# Shaping a minibinder for a ferredoxin subunit

The starting design is a 64-residue minibinder: NNRRRKIKMSKKELKKIFEKYSKKLSEEDREKFKAAYEFFIENIGDYEFYDEDDFVEYLKSFYQ

Its target is the ferredoxin subunit of a non-heme iron oxygenase from Nitrososphaerota: MGKIFAGSASDFPEGSINQVTLDGRDIAIVNINGKYYAVDDTCTHAGASLAEGKIDGDNLVCGWHGAEFDCTTGKLAKFPAPIRDLTPYTIHEEDGNIYVEVL

Every structure and outcome here is a computed prediction, with no experiment behind it.

The binder rests two helices against a site made mostly of loops. From helix 2, F39 lies against target G66, K78, F79 and P80, N43 hydrogen-bonds to target K78, and I44 leans on target H65 and G66.

From helix 3, Y58 hydrogen-bonds to the backbone of target W64 and rests on target H65. Binder S61 hydrogen-bonds to that same histidine, while binder F62 covers target H65, F79 and P80. Both S61 and F62 also bond through their backbones to target H45. This design is the first running best.

## Step 1

Problem. Could A to F at position 35 give the binder a tighter hold on the target?

Solution. No, the predicted hold is looser. A35, in helix 2, only grazes target P80, and with phenylalanine the binder has no reliable placement. There may be too little room for a ring here.

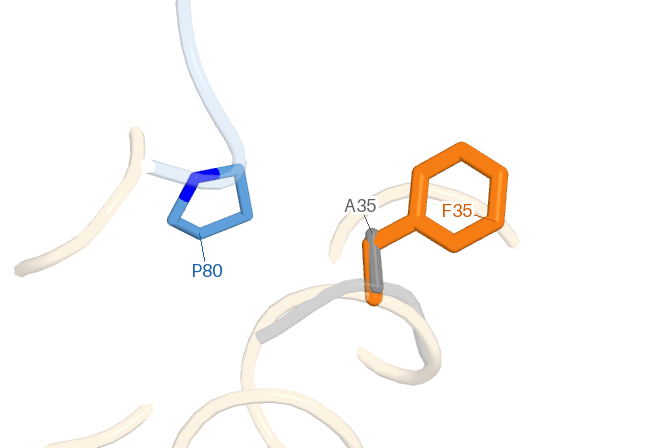
A to F at position 35 beside target P80, with the old side chain gray, the new one orange and the target blue. Only one of the repeated predictions is pictured each time, with dashes for its possible hydrogen bonds; the text counts only contacts that most of the models share.

## Step 2

Problem. Is binding preserved with F to Y at position 40?

Solution. Yes, predicted binding is essentially preserved. Neither ring makes lasting contact with the target from this helix 2 position, so the added hydroxyl apparently has little to offer. The running best keeps F40.

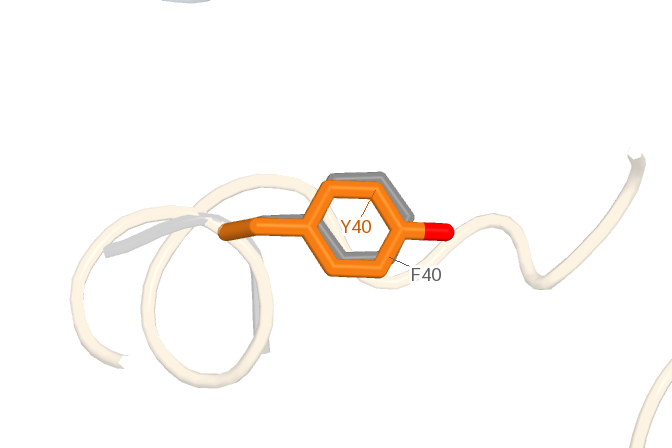
F to Y at position 40, with no target residue near enough to draw.

## Step 3

Problem. Does F to S at position 62 make this a better binder?

Solution. No, it is predicted to be far worse. F62 spreads across target H65, F79 and P80, whereas the serine variant cannot be placed with confidence. Serine could still offer its backbone to target H45, so the missing ring is the likely cause.

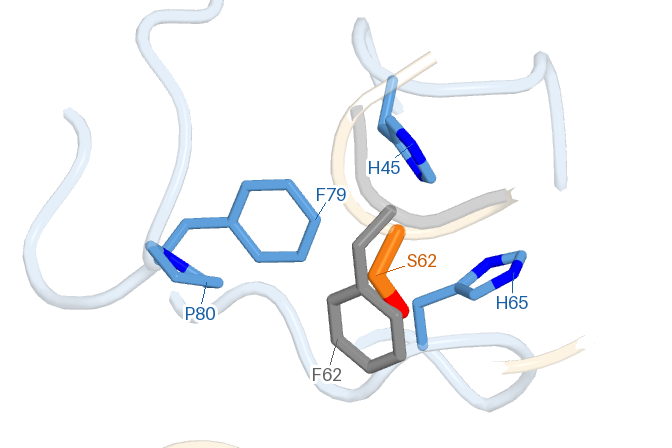
F to S at position 62, overlaid on the earlier pose, with target H45, H65, F79 and P80.

## Step 4

Problem. Could N to F at position 43, with S to H at position 61, tighten the hold?

Solution. No, the modelled hold is far looser, with no dependable docking. The swaps replace small polar side chains that hydrogen-bond to target K78 and H65. Phenylalanine cannot form such a bond and histidine may crowd its neighbours, but their effects cannot be separated.

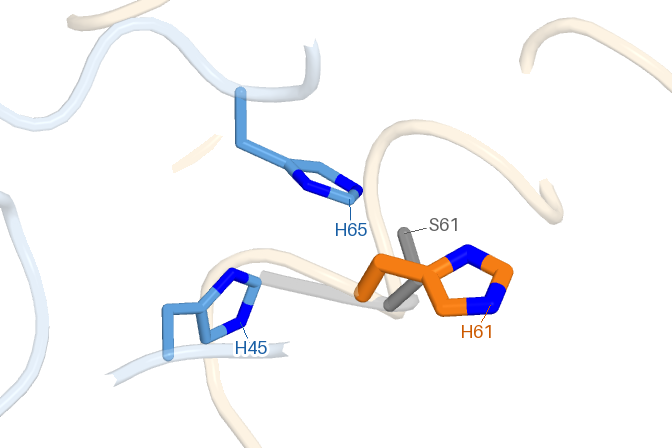
S to H at position 61, overlaid on the earlier pose, with target H45 and H65.

## Step 5

Problem. Is binding preserved with Y to F at position 58 and F to Q at position 62?

Solution. No, predicted binding is greatly reduced, and the binder's position becomes uncertain. Position 58 loses the hydroxyl that can reach the backbone of target W64, while position 62 trades its ring for a polar amide. Either loss could matter.

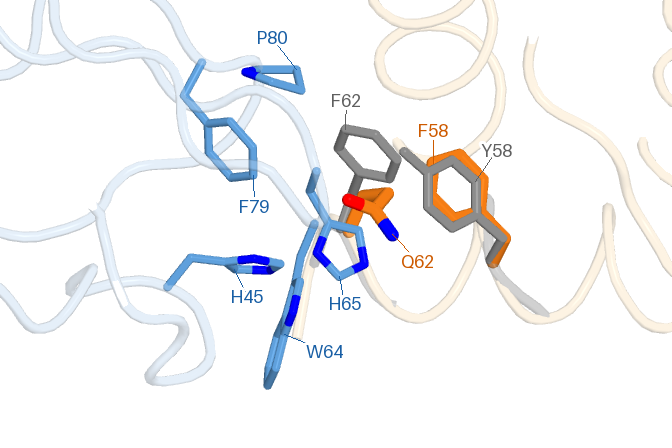
Y to F at position 58 and F to Q at position 62, overlaid on the earlier pose, with target W64, H65, F79 and P80.

## Step 6

Problem. Does F to Q at position 62, alone, make a better binder?

Solution. No, a far worse one in the prediction. Even with Y58 intact, the binder finds no settled position. Flexible, polar glutamine is probably a poor match for the rings of target H65, F79 and P80.

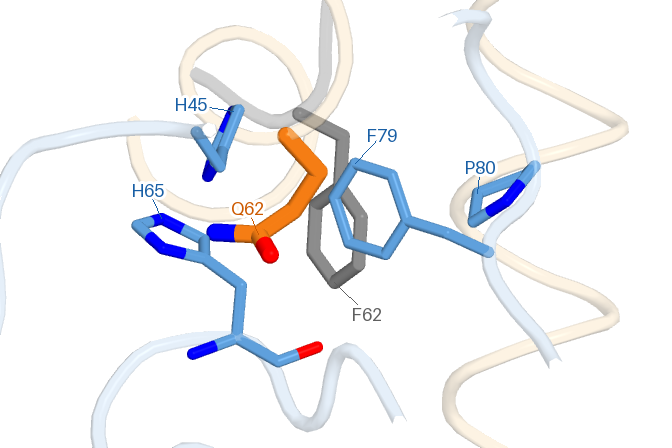
F to Q at position 62, overlaid on the earlier pose, with target H45, H65, F79 and P80.

## Step 7

Problem. Could I to V at position 44 give a tighter hold?

Solution. Yes, the computed hold is tighter. Isoleucine presses against target H65 and G66, while valine, one carbon smaller, only brushes them. Less contact does not by itself explain the gain, though slight crowding may be relieved. V44 joins the running best.

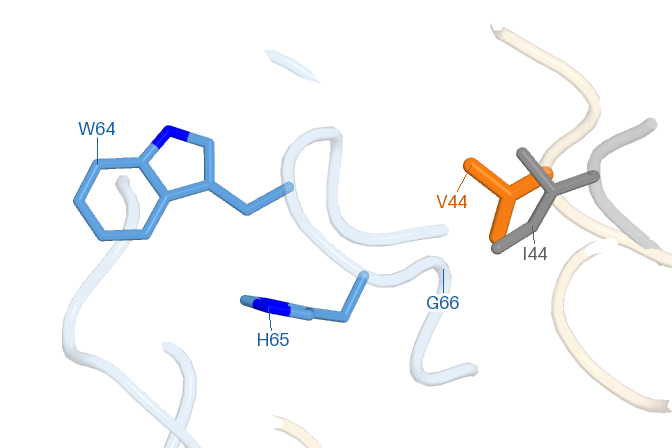
I to V at position 44, with target W64, H65 and G66.

## Step 8

Problem. Is binding preserved with Y to E at position 58 and F to T at position 62?

Solution. No, predicted binding falls sharply, and no convincing complex emerges. The two helix 3 rings that lie against target H65 give way to a charged side chain and a short polar one, which presumably cannot cover the same surface.

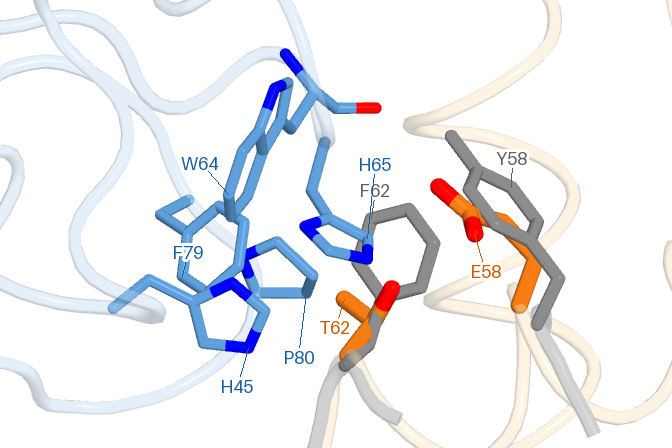
Y to E at position 58 and F to T at position 62, with target H45, W64, H65, F79 and P80.

## Step 9

Problem. Does F to M at both positions 39 and 62 make a better binder?

Solution. No, it is predicted to be worse. The methionines lie against the same target residues as the rings, but position 62 loses its backbone bond to target H45.

New contacts do not compensate: binder A35 meets target P80, binder E42 forms a salt bridge with target K78, and binder N43 touches target V61. Flat, rigid rings may suit this patch better than flexible hydrophobic chains, and both phenylalanines stay.

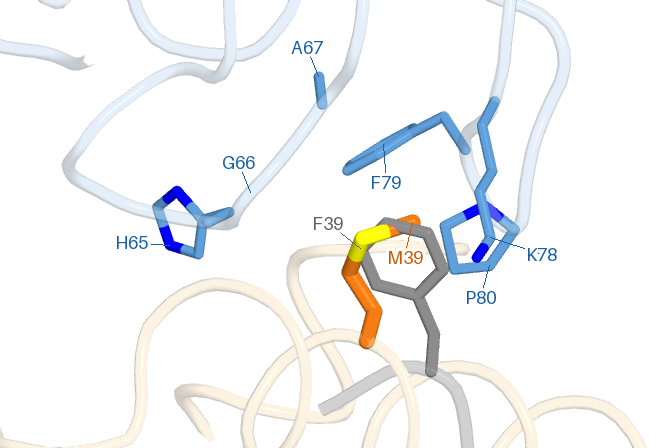
F to M at position 39, with target G66, K78, F79 and P80.

## Step 10

Problem. Could F to D at position 39, with F to L at position 62, tighten the hold?

Solution. No, the expected hold is far looser, without a clear binding position. Both rings normally meet target F79 and P80. Aspartate would bring a charge to that nonpolar surface and leucine would cover less of it, so either may contribute.

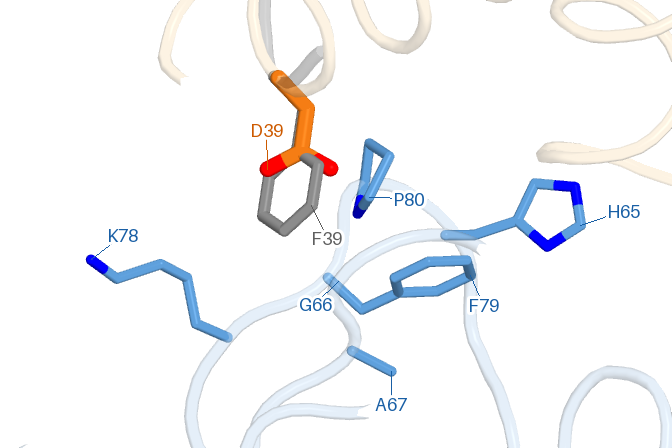
F to D at position 39, overlaid on the earlier pose, with target G66, K78, F79 and P80.

## Step 11

Problem. Is binding preserved with E to K at position 27?

Solution. Yes, it is essentially preserved in the model. Neither residue engages the target steadily from this part of helix 2, which probably explains why reversing the charge matters little. The running best keeps E27.

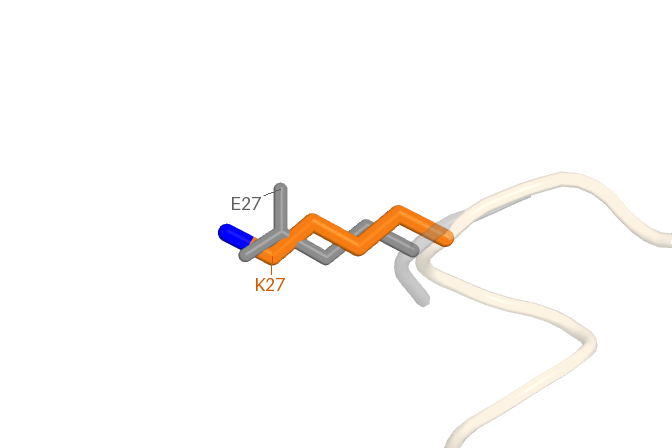
E to K at position 27, with no target residue near enough to draw.

## Step 12

Problem. Do V to L at position 44 and S to H at position 61 make a better binder?

Solution. No, the prediction is far worse, with no trustworthy placement. Both swaps add bulk near target H65, which binder V44 skims and binder S61 hydrogen-bonds to. Step 4 shares the histidine swap, making it a suspect, but neither step isolates it.

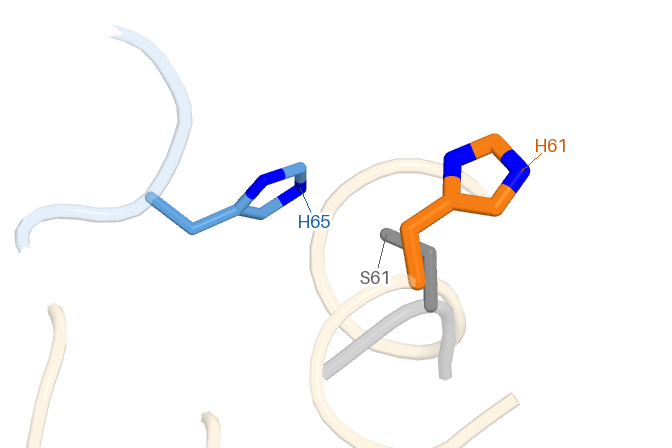
S to H at position 61, with target H65.

## Step 13

Problem. Could F to Y at both positions 39 and 62 give a tighter hold?

Solution. Yes, a tighter hold is predicted. Both rings keep their contacts. Y39 adds hydrogen bonds to the backbone of target G66 and K78, and Y62 bonds to the backbone of target H65.

The hydroxyls appear to find polar partners without sacrificing aromatic packing, although each swap's share is unknown. Both join V44 in the running best.

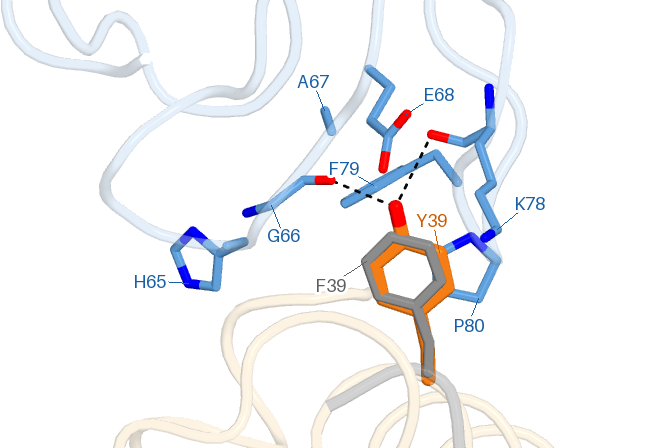
F to Y at position 39, with target H65, G66, K78, F79 and P80.

## Step 14

Problem. Is binding preserved with Y to S at position 58 and Y to T at position 62?

Solution. No, computed binding is greatly reduced, and the docking becomes unreliable. The tyrosines bond to the backbone of target W64 and H65. Serine and threonine also carry hydroxyls, but probably lack both the reach and the packing surface.

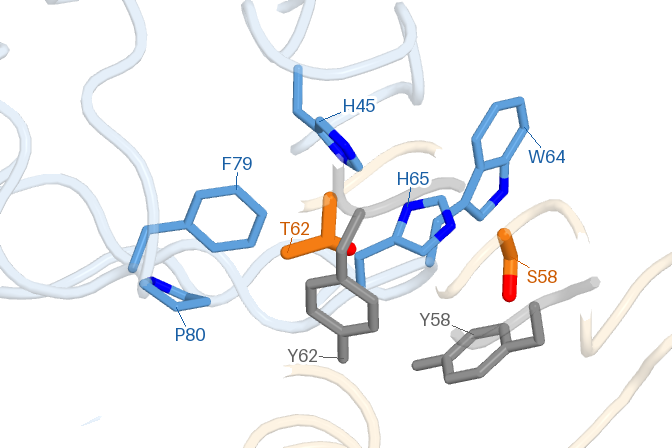
Y to S at position 58 and Y to T at position 62, with target H45, W64, H65, F79 and P80.

## Step 15

Problem. Do Y to I at position 39 and Y to T at position 62 make a better binder?

Solution. No, the modelled binder is far worse and has no well-defined seat. These short, branched side chains seem unable to replace rings that cover target F79 and P80 while bonding to the target backbone.

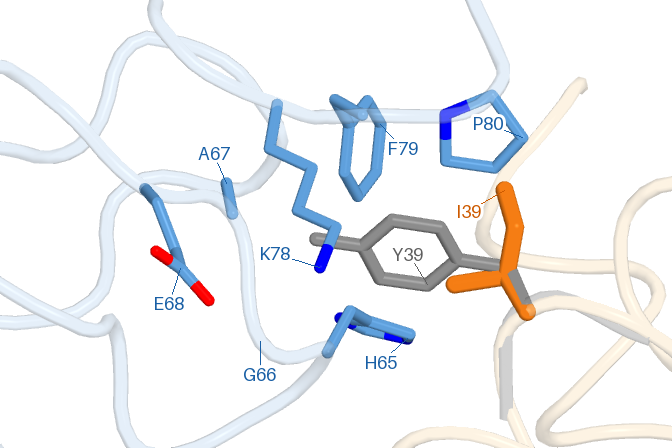
Y to I at position 39, overlaid on the earlier pose, with target G66, K78, F79 and P80.

## Step 16

Problem. Could F to Y at position 40, with Y to K at position 47, tighten the hold?

Solution. Yes, the predicted hold is tighter. In a binder loop, Y47 has no lasting target contact, whereas K47 hydrogen-bonds to the backbone of target G63 and lies against target W64. Lysine's long carbon chain and terminal amine suit this double role.

Y40 still does not engage the target and made little difference in step 2, so K47 is the likelier contributor. Both swaps carry forward.

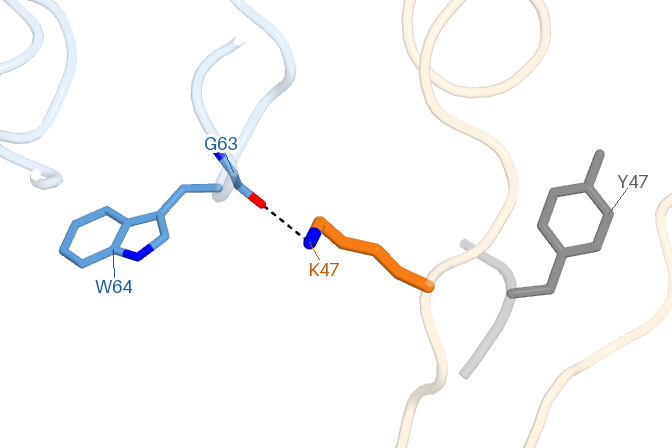
Y to K at position 47, with target G63 and W64.

## What this target wants

The best design overall is: NNRRRKIKMSKKELKKIFEKYSKKLSEEDREKFKAAYEYYIENVGDKEFYDEDDFVEYLKSYYQ

It carries Y39, Y40, V44, K47 and Y62. It is predicted to bind far better than the start, with a confidently modelled interface.

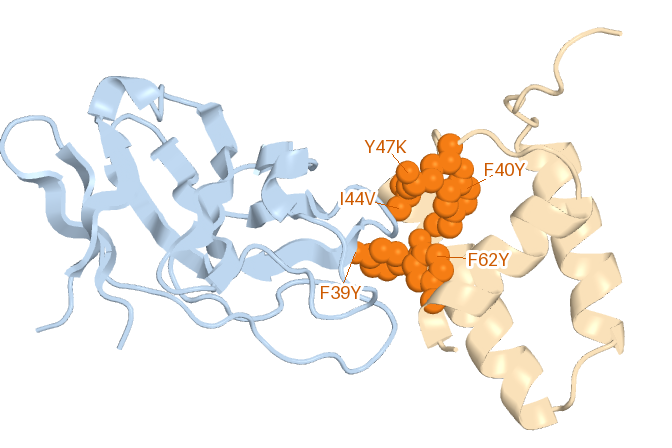
The final complex, with the target pale blue, the binder pale orange and side chains that differ from the start as orange spheres.

The predictions favor aromatic rings at binder positions 39, 58 and 62, gathered around target H65, F79 and P80. Tyrosine appears especially suitable because it both covers this surface and hydrogen-bonds to the target backbone.

Around that core, the favored design keeps small polar residues, N43 for target K78 and S61 for target H45 and H65. It has a compact valine at position 44 and a lysine at position 47 reaching target G63 and W64. The swaps tried alone at binder positions 27 and 40 matter little.

The predictions argue against bulk at position 35 and against serine or glutamine at position 62. Paired swaps also caution against removing the rings at positions 39 and 58, or enlarging the residues at positions 43, 44 and 61.